The binder covers a long, mostly helical face of the flagellar protein FliJ from Clostridium, where nonpolar side chains lie among charged ones. It is a 63-residue minibinder that meets this surface with two helices. All structures and binding effects described here are computed estimates, and only experiment could confirm them.

Target sequence: MKGFKFKLQKLLDIRMDKEEQCKVVFQTAQNEKKLTEDTLNNFKNQYVKYREPKREDSIIEKKIKNNYLNILNIRIRDTEVELKEKEEVVEERRIELITTQVERKTVEILKDKRKDEFIKMQDKLEQNFIDELALYSYIRKLERR

Starting binder sequence: MLLDIDMSGMSPKTKRILRAKQKPRRQLIDFIDETGIDDPDEVEEVINAFDEATREEIKRIRS

Each step makes two replacements in the parent sequence, the best binder up to that point, and is compared with it.

## Step 1: Glu45 and Ile61

The complex formed with Glu45→Trp/Ile61→Asn is predicted to be looser than the parent complex. In the binder's second helix, Glu45 forms salt bridges with target Lys113 and Arg114, while Ile61 rests on target Ile98. The replacements remove a complementary charge and a nonpolar surface, and the variant cannot be placed reliably on the target.

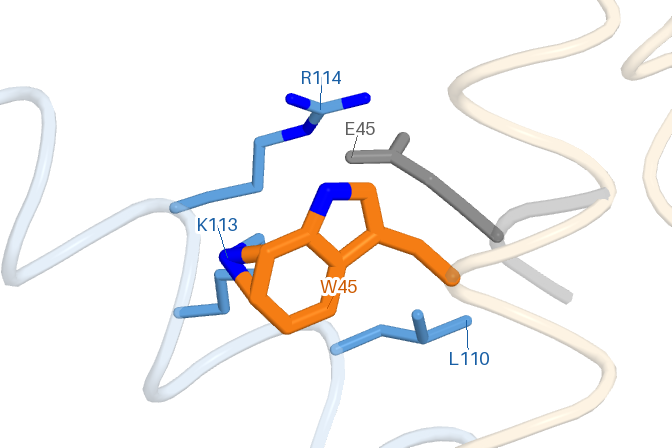
Glu45→Trp beside target Leu110, Lys113 and Arg114, with the old side chain gray, the new one orange and target residues blue. Dashes in these pictures mark polar contacts in a single prediction; the text follows the consensus of the predictions, so the two can differ.

## Step 2: Glu42 and Val46

Here Glu42→Trp/Val46→Leu is examined, and predicted binding is diminished. In the parent, Glu42 only grazes target Lys7, and Val46 grazes target Thr106 and Leu110. The variant has no dependable binding position, a result these faint contacts do not explain.

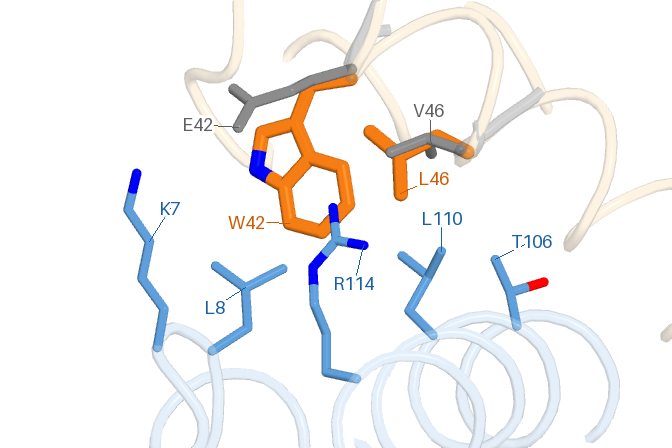
Glu42→Trp/Val46→Leu with target Lys7, Thr106 and Leu110.

## Step 3: Lys21 and Thr54

Lys21→Leu/Thr54→Ala counts as a gain in predicted binding. Lys21, in the first helix, has no stable partner, whereas leucine lies against target Val102, plausibly burying nonpolar surface. Position 54 skims that valine both before and after. The binder also shifts: its Lys13 and Arg16 pair with target Glu91 and Glu88, respectively, and its Phe31 leaves target Glu103, Thr106 and Val107. This variant becomes the parent sequence.

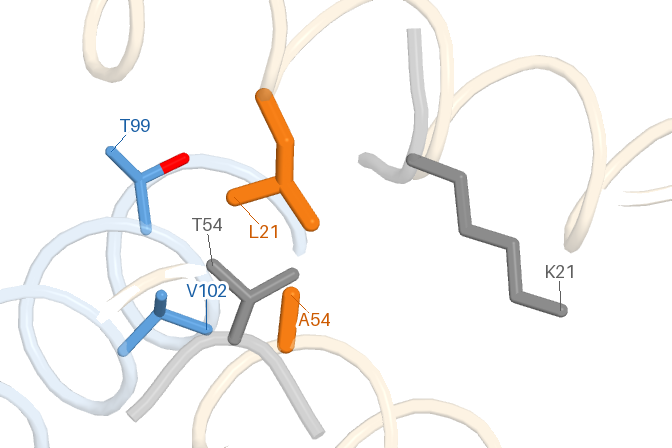
Lys21→Leu/Thr54→Ala near target Thr99 and Val102, with the old binder superimposed on the new pose.

## Step 4: Leu21 and Glu57

Introducing Leu21→Thr/Glu57→Val is expected to weaken binding. The shorter, more polar threonine gives up target Val102 and scarcely reaches Ile98, while valine at 57 keeps target Val102 and adds Gln101. Binder Arg16 switches from target Glu88 to Glu91, and binder Lys13 loses its salt bridge. Either the poorer packing or the rearranged charges could be responsible.

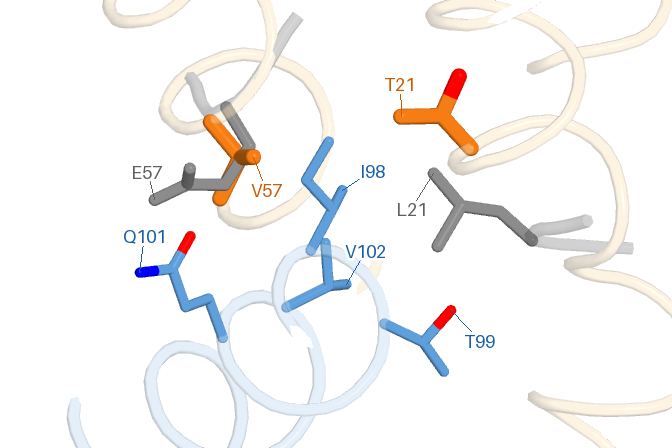
Leu21→Thr/Glu57→Val with target Ile98, Gln101 and Val102.

## Step 5: Lys13 and Pro24

Compared with the parent, Lys13→Ser/Pro24→Gln produces tighter modelled binding. Serine trades the salt bridge to target Glu91 for a hydrogen bond. Glutamine keeps proline's contact with target Thr99 and adds a hydrogen bond to its backbone, which a proline side chain cannot make. Binder Glu34 also pairs with target Arg15, although binder Glu42 loses its bridge to target Arg114. The new hydrogen bonds may help anchor the first helix, and both replacements are carried forward.

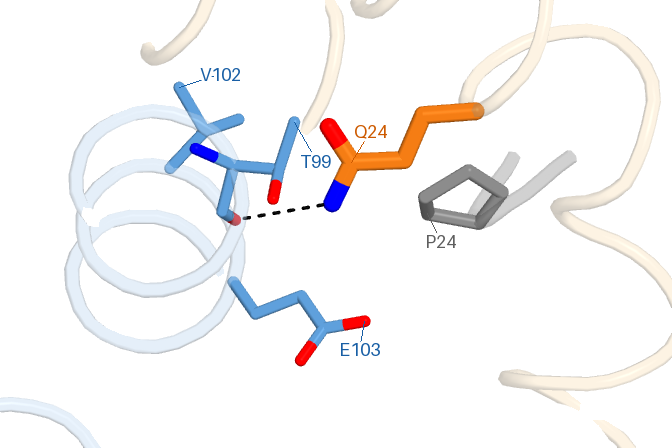
Pro24→Gln with target Thr99, Val102 and Glu103.

## Step 6: Ala53 and Ala54

When the binder is modified by Ala53→Trp/Ala54→Val, its predicted affinity falls sharply. Ala53 sits against target Lys105, and Ala54 brushes target Val102. Neither larger residue keeps a lasting contact, and the binder adopts a different pose, suggesting too little room along this part of the second helix.

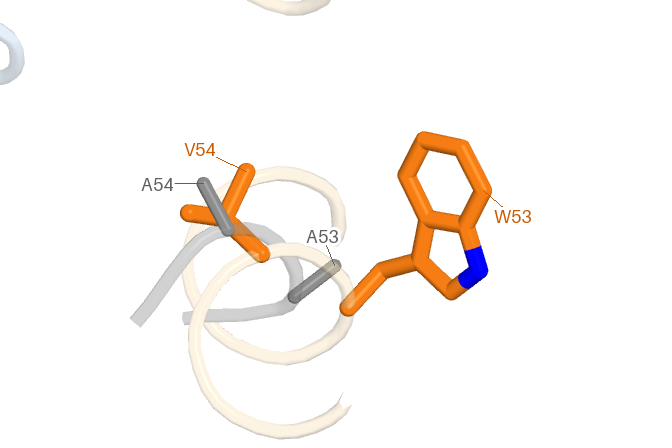
Ala53→Trp/Ala54→Val, with the old binder superimposed on the new pose and no target residue close enough to show.

## Step 7: Gln22 and Asn48

The complex bearing Gln22→Asn/Asn48→Gly is likely about as tight as the parent complex. Neither position engages the target before or after, which probably explains the tolerance. Binder Glu42 regains a salt bridge to target Arg114 without evident benefit, and the parent is retained.

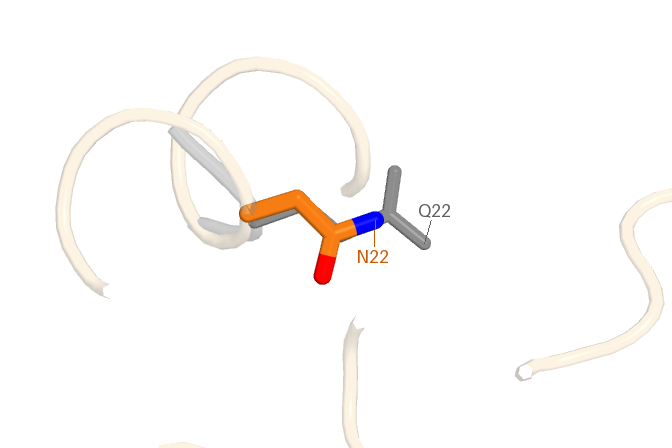
Gln22→Asn, with no target residue close enough to show.

## Step 8: Glu45 and Arg60

With Glu45→Asp/Arg60→His, computed binding is essentially unaffected. Aspartate preserves the salt bridge to target Arg114 and adds one to Lys113, though it remains near the like charge of Glu117. Histidine removes a positive charge from beside target Lys105, but binder Val46 and Ala49 lose target Leu110. These effects may cancel, and the parent stays.

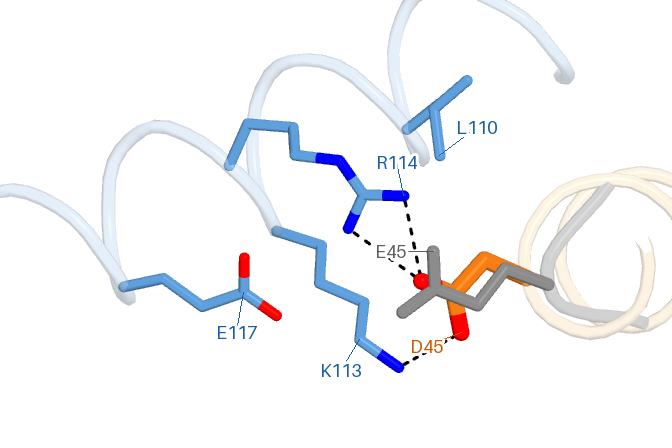
Glu45→Asp among target Leu110, Lys113, Arg114 and Glu117.

## Step 9: Arg16 and Gln24

Arg16→Lys/Gln24→Trp amounts to a large loss in predicted binding. Arginine bridges to target Glu88 and lies against Glu91 and Ile95; lysine, despite its equal charge, keeps only Ile95. Tryptophan touches target Thr99 and Glu103 but lacks glutamine's backbone hydrogen bond. The first helix thus loses two polar links, which extra bulk apparently cannot replace.

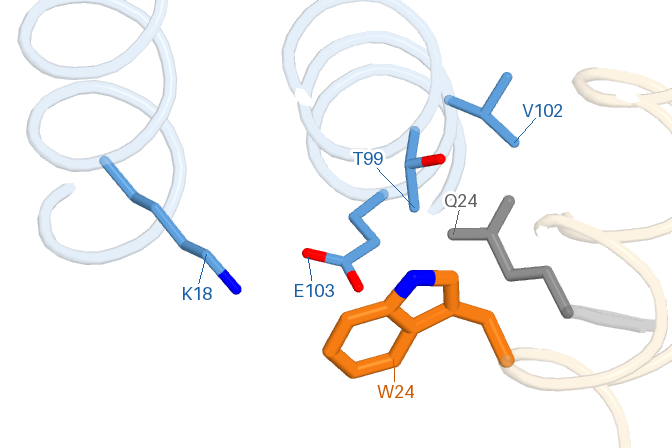
Gln24→Trp with target Thr99, Val102 and Glu103.

## Step 10: Glu56 and Arg60

Adding Glu56→Leu/Arg60→Asp should leave binding much the same. Aspartate turns the like-charge encounter with target Lys105 into a salt bridge, while leucine loses Glu56's faint contact with that lysine. Binder Leu21 also slips off target Val102. The new bridge may be offset, or too exposed to water to matter, and the pair is not kept.

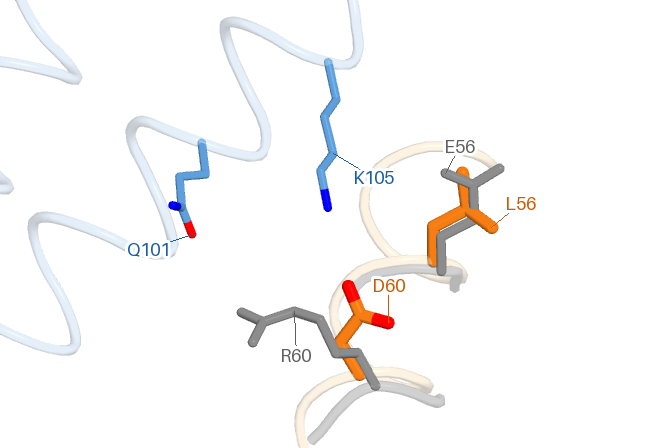
Glu56→Leu/Arg60→Asp near target Gln101 and Lys105.

## Step 11: Phe31 and Val46

Relative to the parent, Phe31→Ile/Val46→Ile gives looser computed binding. The ring of Phe31 spans target Leu11 and Val107, and the shorter isoleucine holds neither. Position 46 stays on target Leu110, so the lost aromatic packing is the likelier cause.

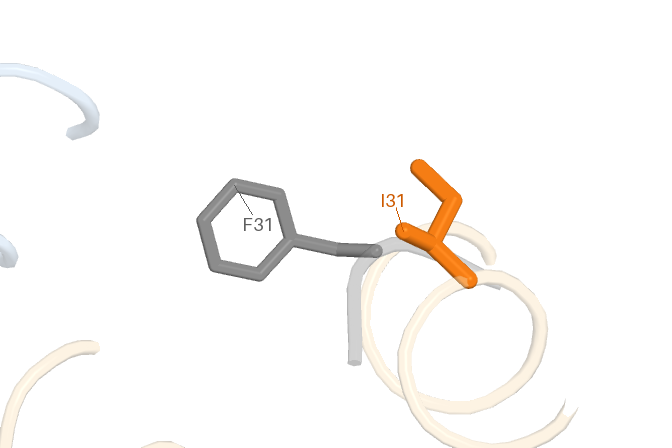
Phe31→Ile, with the old binder superimposed on the new pose and no target residue close enough to show.

## Step 12: Ala49 and Glu52

Under Ala49→Pro/Glu52→Met, modelled affinity drops steeply. Ala49 fits against target Ile109 and Leu110, whereas proline meets Thr106 and Ile109. Methionine keeps Glu52's contact with target Ile109. Lacking a backbone amide hydrogen, proline may distort the second helix, consistent with binder Glu34, Thr35 and Val46 also losing contacts.

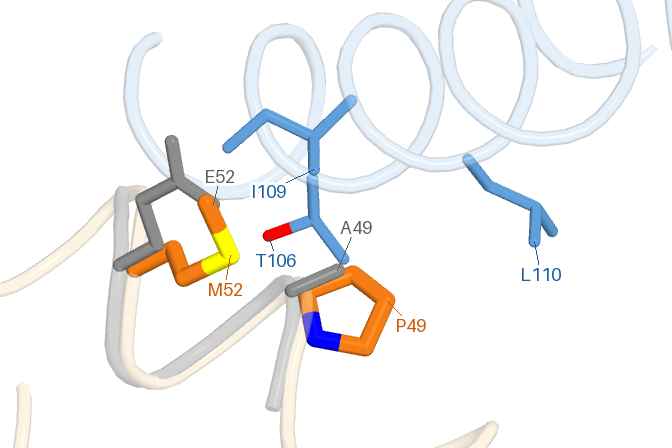
Ala49→Pro/Glu52→Met with target Thr106, Ile109 and Leu110.

## Step 13: Val46 and Phe50

The complex with Val46→Tyr/Phe50→Thr is probably no tighter or looser than the parent complex. Tyrosine retains target Leu110, adds Thr106 and hydrogen-bonds to Arg15. Threonine gives up phenylalanine's packing on target Val102 for a hydrogen bond to Thr106. Binder Leu21 also leaves that valine, and binder Glu34 loses target Arg15. Gains and losses appear to balance, so the parent stands.

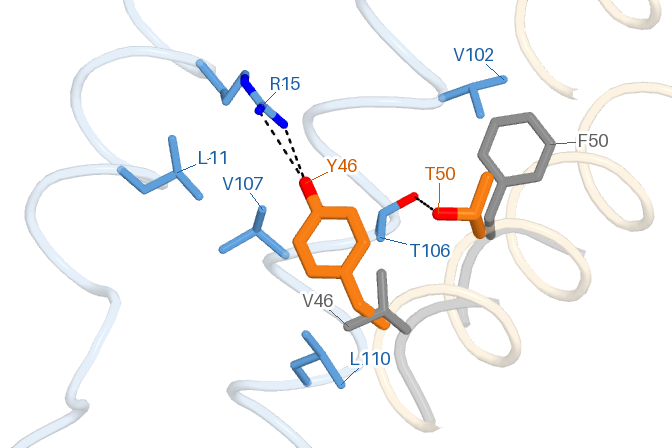
Val46→Tyr/Phe50→Thr with target Arg15, Val102, Thr106 and Leu110.

## Step 14: Ala20 and Leu21

Next comes Ala20→Arg/Leu21→Phe, which reduces predicted binding. Where alanine hardly reaches target Ile95 and Thr99, arginine lies against both and bridges to Glu92. Phenylalanine extends leucine's coverage from target Val102 to Ile98 and Thr99. Although binder Arg16 loses its contact with target Glu91, the interface looks richer overall, so the contacts do not explain the decline.

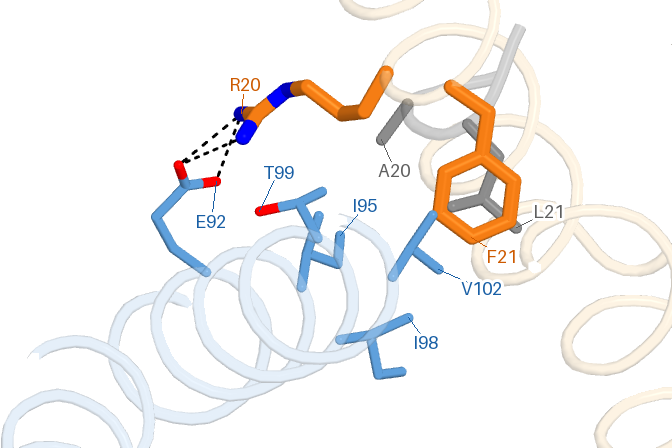
Ala20→Arg/Leu21→Phe with target Glu92, Ile95, Ile98, Thr99 and Val102.

## Step 15: Phe50 and Ala53

Phe50→Met/Ala53→Pro is a major setback for modelled binding. Methionine moves from target Val102 to Thr106. Proline adds target Val102 and Ile109 to alanine's contact with Lys105, but binder Glu57 loses both Val102 and its bridge to Lys105. As in step 12, a proline may strain the helix, though the lost ring could also contribute.

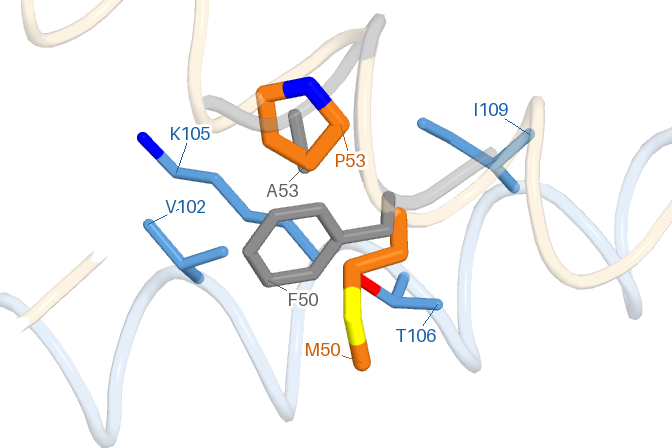
Phe50→Met/Ala53→Pro with target Val102, Lys105, Thr106 and Ile109.

## Step 16: Arg16 and Phe31

Introducing Arg16→Gln/Phe31→Tyr should make binding weaker. Like lysine earlier, glutamine keeps target Ile95 but loses Glu88 and Glu91. Tyrosine gives up the packing on target Leu11 and Val107 and merely brushes Leu11, Arg15 and Glu103, perhaps because its hydroxyl suits that nonpolar patch poorly.

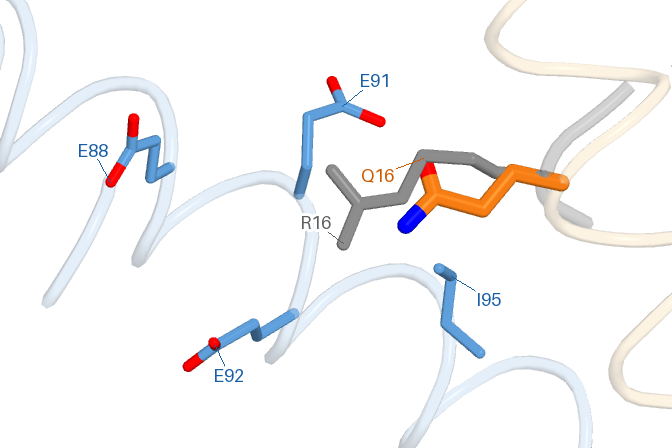
Arg16→Gln with target Glu88, Glu91, Glu92 and Ile95.

## Step 17: Phe50 and Glu52

Set against the parent, Phe50→Leu/Glu52→Asp yields looser predicted binding. Leucine, like methionine, settles on target Thr106 instead of Val102, and the shorter aspartate only just reaches target Ile109. Both residues seem to cover their original partners less well.

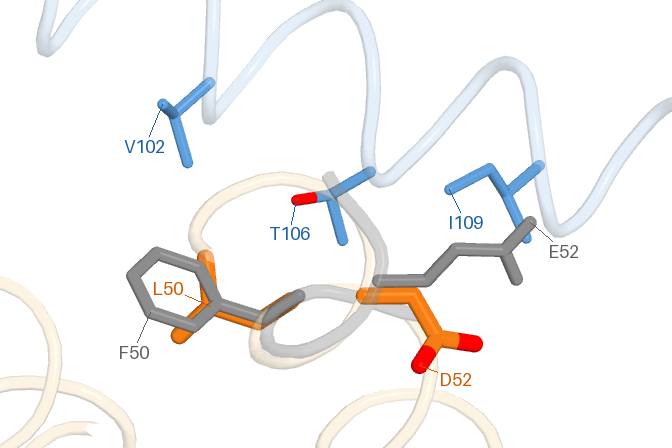
Phe50→Leu/Glu52→Asp with target Val102, Thr106 and Ile109.

## Step 18: Glu42 and Glu45

With Glu42→Ile/Glu45→Met in place, computed affinity falls. Isoleucine loses Glu42's slight contacts with target Lys7 and Arg114, and methionine exchanges the salt bridge to Arg114 for packing on target Leu110. Binder Glu34, Thr35 and Val46 lose contacts too. Together with steps 1 and 8, this suggests that the basic patch prefers an acidic partner.

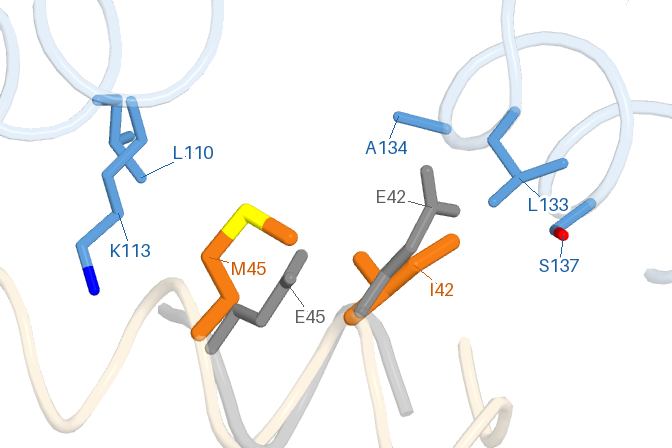
Glu42→Ile/Glu45→Met near target Leu110 and Lys113, with the old binder superimposed on the new pose.

## What the target favors

The best design comes from step 5 and carries Lys13→Ser/Lys21→Leu/Pro24→Gln/Thr54→Ala. It is predicted to bind far better than the starting binder, with a confidently modelled interface.

Final binder sequence: MLLDIDMSGMSPSTKRILRALQKQRRQLIDFIDETGIDDPDEVEEVINAFDEAAREEIKRIRS

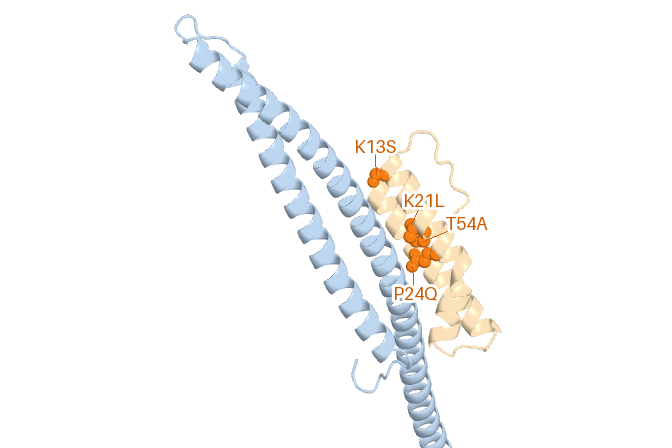
The final complex, with the target pale blue, the binder pale orange and side chains that differ from the start as orange spheres.

Because replacements come in pairs, individual preferences remain inferences. On the binder's first helix, the predictions favor Ser13 and Arg16 facing target Glu91 and Glu88, and Gln24 bonding to the backbone of target Thr99. Nonpolar contacts come from binder Ile17 on target Ile98, Leu21 on target Val102, and Phe31 on target Leu11 and Val107.

On the second helix, they favor an acid at 45 facing target Arg114, alanine at 49 and 53, and Phe50 on target Val102, although threonine at 50 is tolerated alongside Tyr46. Binder Glu52 and Glu57 lay their long side chains against target Ile109 and Val102, respectively. Positions 22, 48, 56 and 60 appear permissive. The predictions argue against proline at 49 or 53, added bulk at 53 and 54, a nonpolar residue at 45, and giving up Arg16 or Phe31.